# Nanobody replacements against a Sphingomonas PilZ domain-containing protein

The target was a PilZ domain-containing protein from Sphingomonas.

Target sequence: MHSDLRRELRVQVCIESVMGSSMLGKRKVELLDISNLGCRVSCSLDVPTGTHVVLTMPSLSPISAQVRWSRQGGLGLRFATPLHPLVLERIVVLNRPH

Starting nanobody, numbered sequentially along the chain: QVQLQESGGGLVQPGGSLRLSCAASGTDYVIPIMGWYRQAPGKERELVASIALYGITEYAESVEGRFTISRDNVKNTLYLQMNSLKPEDTAMYYCRDEIGDSWGQGTQVTVSS

The predicted pose of the binder on its target:
Amino acid sequence: MHSDLRRELRVQVCIESVMGSSMLGKRKVELLDISNLGCRVSCSLDVPTGTHVVLTMPSLSPISAQVRWSRQGGLGLRFATPLHPLVLERIVVLNRPH
Amino acid sequence: QVQLQESGGGLVQPGGSLRLSCAASGTDYVIPIMGWYRQAPGKERELVASIALYGITEYAESVEGRFTISRDNVKNTLYLQMNSLKPEDTAMYYCRDEIGDSWGQGTQVTVSS
């Protein structure tokens, strides 16, 4: 049986970041998980689906994303461009817990 | 809580090969950094090799060129291919989730003529 195509390989993380948009300004958020297609962040605001945001992790260039869902203190973000596998690996290695 | 189970150890002659496996369970996430460690009697546990999600690896100098670490992200399984084995490779080999700080119980590798 081949892998289910809906299965997205997600990594659990704990990365303090800055999320910004013209409507919301800049907010500190924490990334809770990430894949090449998107991430989940903590955020107490209810942000409308479709909102464009920019996510900035420490020591990395800003990443454009769009809010896919907002509920229960969290946001699901889809990256405007899927992350290259090596970019995702670098994020994980640079932000590993000690 | 991640559980790790090693297998593939055994007795082998010098110059032989073994392949170790470590199956991870207890999580729906891919484990982002995993490693193999070893401990010989009377010695401290040492890193043998580590591997990140898509290919960044690190090897102990004593095994570089002879051992190859690899992983299957779909199965959440870690491997160690050990070639050109030497008596000094004799040790208990442990799998580790570097993020969650979880260890397997180990698999014995004995290299003896």

All structures and binding outcomes here were computed predictions, and none was measured.

## Y to N at position 54

This CDR2 mutant scored below the starting design, which was kept. Neither could be placed reliably on the target, so contacts could not explain the difference.

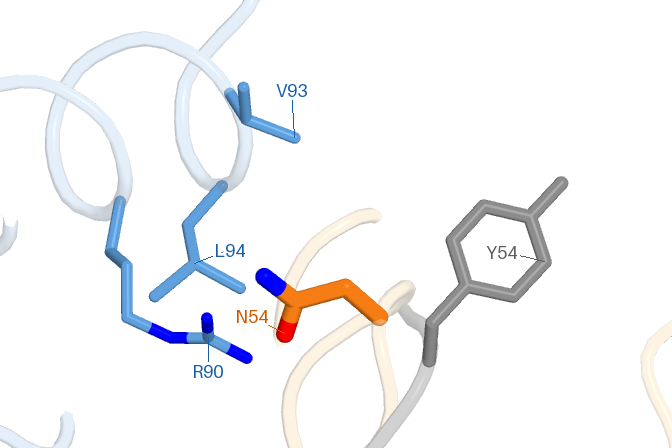
Y to N at position 54 near target R90, V93 and L94, with the old binder laid onto the new pose (old side chain gray, new one orange, target residues blue). Each close-up shows one of several predicted models, with close polar atoms joined by dashes; only those that persist from model to model count as bonds in the text.

## Y to L at position 29, V to T at 30 and I to Y at 99

Computed binding went up sharply, and a well-defined complex emerged. In CDR1, L29 lay against target R10, Q12 and D33, while T30 touched target V11 and made backbone-to-backbone hydrogen bonds with R10 and Q12. In CDR3, Y99 settled among target V13, V92, R96 and P97 and hydrogen-bonded to the backbone of V92 and N95.

Tyrosine plausibly suited that site by offering a ring to the nonpolar side chains and a hydroxyl to the backbone, although no replacement could be credited alone. All three were carried forward.

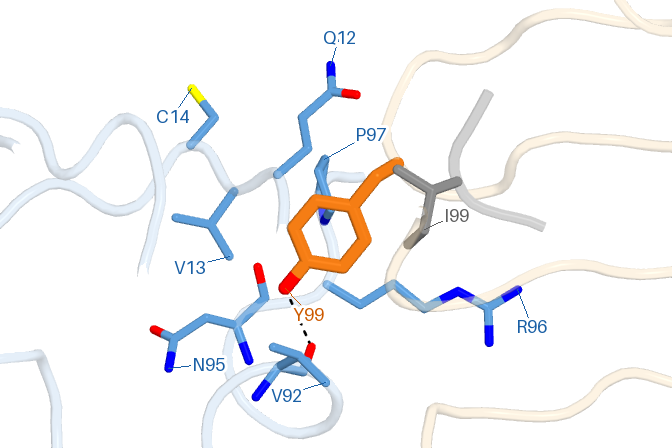
I to Y at position 99, with target V13, V92, N95, R96 and P97.

## I to K at position 56

The lysine mutant came out behind the best design so far in the prediction. It kept the backbone hydrogen bond to target E89 but lost isoleucine's packing there. Binder L53 also lost its contacts with E89, while binder Y54 gained one with target L88. A positive charge near the glutamate apparently did not make up for a looser CDR2 fit.

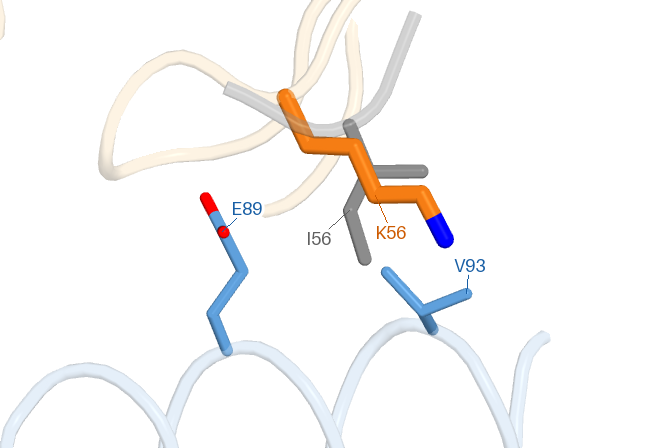
I to K at position 56, with target E89 and V93.

## L to Y at position 29 and Y to I at 54

This pair scored far below the best design so far and had no dependable placement. Binder L29 had rested on target R10, Q12 and D33, and binder Y54 had covered target L9, P85 and E89. Added bulk at 29 or loss of the broad ring at 54 may have been responsible.

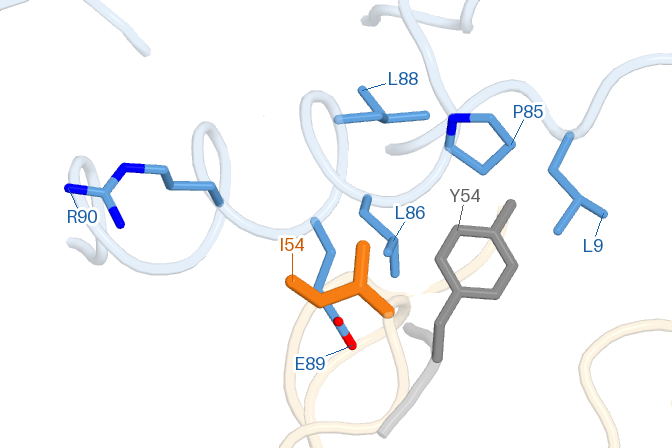
Y to I at position 54, laid onto the earlier design's pose, with target L9, P85 and E89.

## A to G at position 52, L to R at 53 and E to N at 98

By the model, this mutant was far less likely to bind, and its position on the target became uncertain. Binder L53 had fitted against target V11, L88, E89 and V92, a mostly nonpolar patch probably ill suited to arginine. The replacements also removed the binder's A52 methyl beside target E89 and its E98 charge, which had paired with target R96.

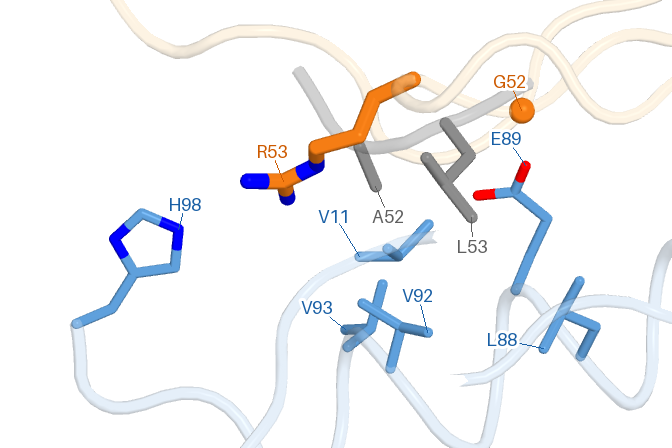
L to R at position 53 and A to G at 52, with target V11, L88, E89 and V92.

## L to P at position 29, E to K at 98 and Y to V at 99

Computed binding went down steeply, leaving no trustworthy complex. Each replacement had a possible cost. Proline could distort the CDR1 backbone next to target R10 and Q12, lysine could repel target R96, and valine lacked the reach and hydroxyl of binder Y99.

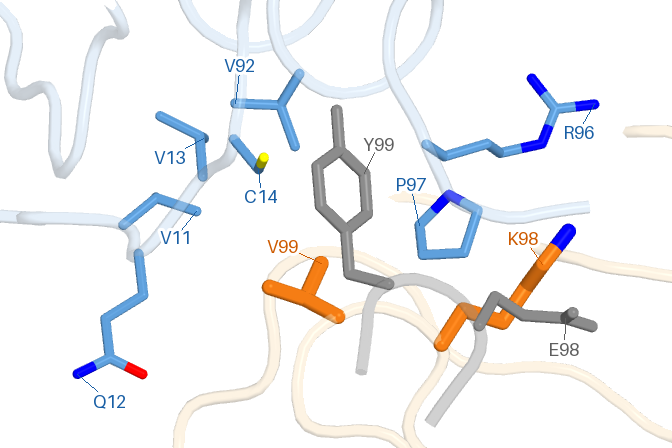
Y to V at position 99 and E to K at 98, with target V13, V92, R96 and P97.

## G to T at position 55 and E to Q at 98

This mutant came out ahead in the prediction and became the best design so far. Binder T55 kept glycine's backbone hydrogen bond to target E89 and added one from its hydroxyl, while binder I56 gained contact with target V93. Binder Q98 gave up the salt bridge to target R96 and only grazed that residue. Fuller bonding around E89 may have outweighed the loss, but neither replacement was tried alone.

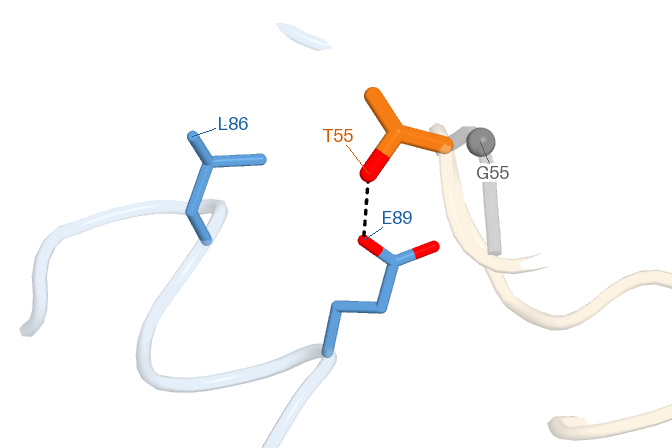
G to T at position 55, with target L86 and E89.

## A to S at position 52

Serine scored below alanine here. Both packed against target E89, and serine also hydrogen-bonded to it, so the contacts did not explain the decline.

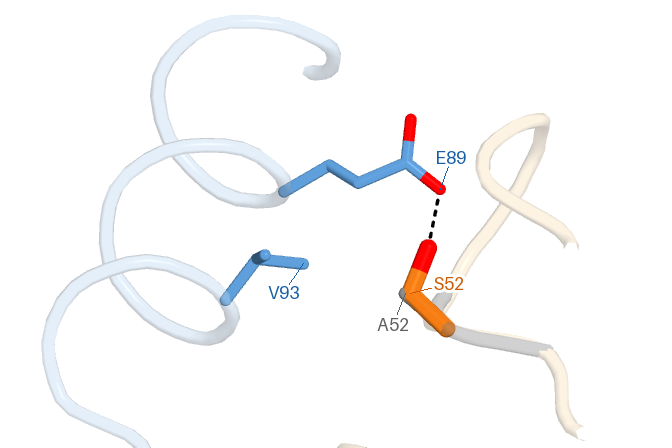
A to S at position 52, with target E89 and V93.

## I to L at position 31

Computed binding went up, and the replacement was carried forward. Binder I31 had made no lasting target contact, and leucine merely brushed target Q12. Elsewhere, binder T27 gained a hydrogen bond to Q12, and binder Q98 packed against target R96 and bonded to the backbone of P97. The benefit was probably indirect, with the differently branched side chain adjusting how the loops sat.

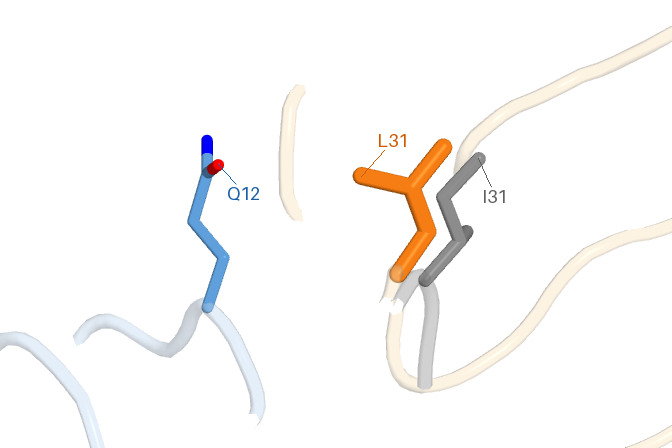
I to L at position 31, with target Q12.

## Y to L at position 54 and Y to F at 99

The prediction put this mutant far behind the best design so far. Binder L54 still met target P85, L86 and E89 but no longer reached L5 or L9. Binder F99 retained the ring packing but lost the hydrogen bonds to the target backbone at V92 and N95. Reach at 54, the hydroxyl at 99, or both therefore seemed important.

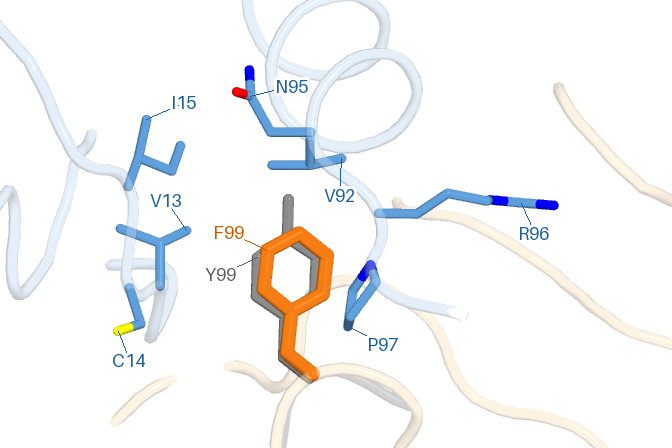
Y to F at position 99, with target V13, V92, N95 and P97.

## A to I at position 52 and Y to F at 99

These replacements made binding far less likely, by the model, and no reliable arrangement was found. The hydroxyl of binder Y99 was again missing, and isoleucine may have crowded target E89 where the small alanine had fitted.

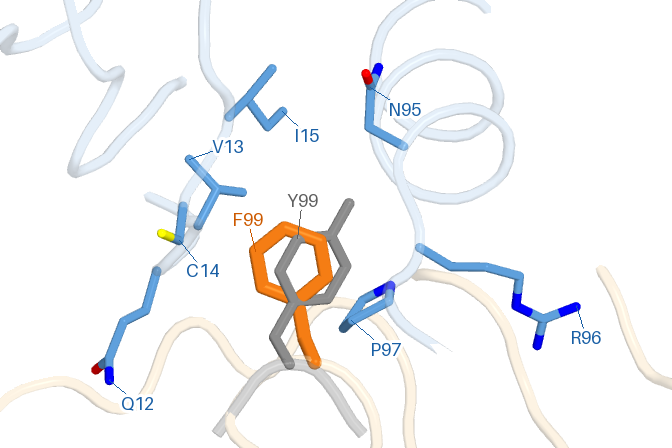
Y to F at position 99, laid onto the earlier design's pose, with target V13, N95, R96 and P97.

## L to I at position 31, I to V at 33 and A to S at 52

The combination scored far below the best design so far. Binder residue 31 lost its light touch on target Q12, residue 33 shifted from target V93 to V92, and binder P32 left target V11. Serine again hydrogen-bonded to target E89. Isoleucine at 31 and serine at 52 had each been disfavored in single comparisons, so valine's share was unclear.

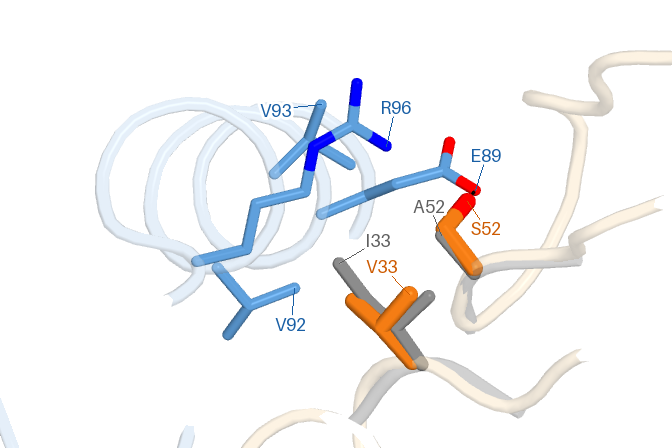
I to V at position 33 and A to S at 52, with target E89, V92, V93 and R96.

## L to V at position 29, I to L at 33 and Y to A at 99

Computed binding fell a long way. Of tyrosine's contacts, binder A99 kept only target P97, probably leaving the site underfilled. Binder V29 no longer reached target D33, and binder L33 traded target V93 for V92. Also lost were the binder's T27 hydrogen bond to target Q12, its L53 contact with target V92 and its E58 salt bridge with target R96.

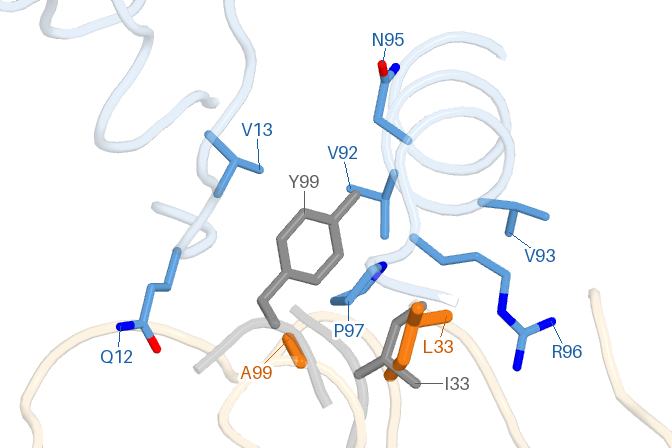
Y to A at position 99 and I to L at 33, with target V13, V92, V93, R96 and P97.

## L to Y at position 29, T to V at 30 and Y to R at 99

This mutant came out far behind in the prediction, even though binder Y29 added hydrogen bonds to target D33 and R40. Binder V30 lost target V11 and the backbone pairing with Q12. Binder R99 bonded to the backbone of target Q12 but abandoned V13, V92, N95 and R96. The new polar contacts seemed a poor exchange for that packing and backbone bonding.

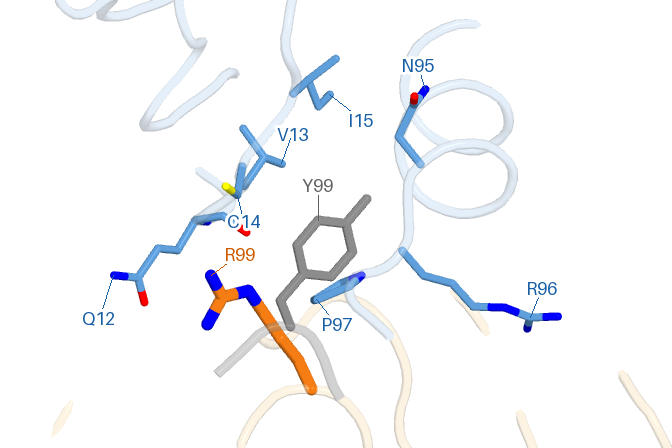
Y to R at position 99, with target Q12, V13, R96 and P97.

## T to I at position 30 and L to I at 53

The model rated this pair less likely to bind than the best design so far. Binder I30 preserved the backbone pairing with target R10 and Q12, while binder I53 kept its nonpolar partners but stopped packing against target E89. Binder I33, N73 and Q98 lost packing with target V93, L9 and R96, respectively, suggesting a shift across the interface.

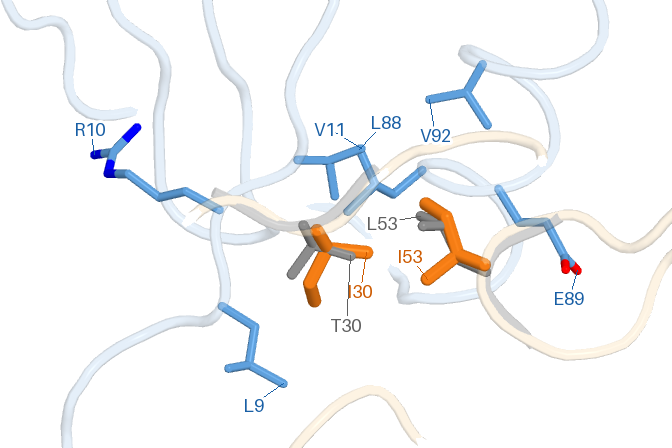
L to I at position 53 and T to I at 30, with target R10, V11, L88, E89 and V92.

## L to S at position 29 and T to H at 55

Computed binding went down. Binder H55 maintained the hydrogen bonds to target E89 and reached L86, but the small binder S29 lost target R10 and D33. Target Q12 also lost its hydrogen bonds with binder T27 and T30 and its packing with binder P32. A loosened CDR1 was a plausible cause, though the replacements were not separated.

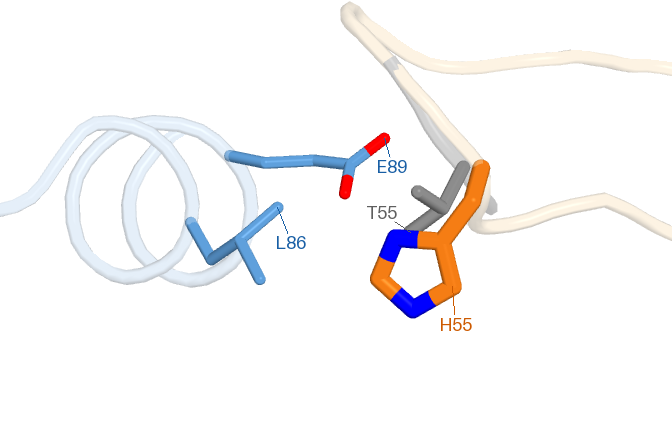
T to H at position 55, with target L86 and E89.

## The resulting design and what the predictions favored

The overall best design scored far above the start in predicted binding. It carried Y to L at position 29, V to T at 30, I to L at 31, G to T at 55, E to Q at 98 and I to Y at 99.

Final sequence: QVQLQESGGGLVQPGGSLRLSCAASGTDLTLPIMGWYRQAPGKERELVASIALYTITEYAESVEGRFTISRDNVKNTLYLQMNSLKPEDTAMYYCRDQYGDSWGQGTQVTVSS

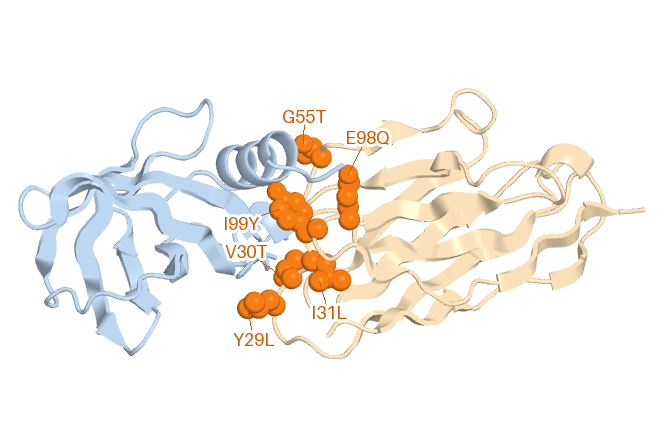
The whole final complex, with the target pale blue, the binder pale orange and side chains that differ from the start as orange spheres.

The predictions favored a CDR1 that followed the target loop from R10 to Q12, with leucine packing at 29, threonine pairing its backbone at 30, and leucine rather than isoleucine at 31. In CDR2, they favored surrounding target E89 with backbone hydrogen bonds from positions 53 to 56. The preferred side chains were a small alanine at 52, nonpolar leucine and isoleucine at 53 and 56, a far-reaching tyrosine at 54 and a hydrogen-bonding threonine at 55. In CDR3, they favored tyrosine at 99, with its ring among target V13, V92, R96 and P97 and its hydroxyl bonded to the target backbone. Neutral glutamine sufficed at 98, while binder E58 supplied a salt bridge to target R96.

Serine at 52 and lysine at 56 were each disfavored alone. Every mutant that replaced binder L29, L53 or Y99 also fell behind, though always with other replacements present. Overall, the predictions argued against giving up close packing or backbone hydrogen bonds for extra charged or polar side-chain contacts.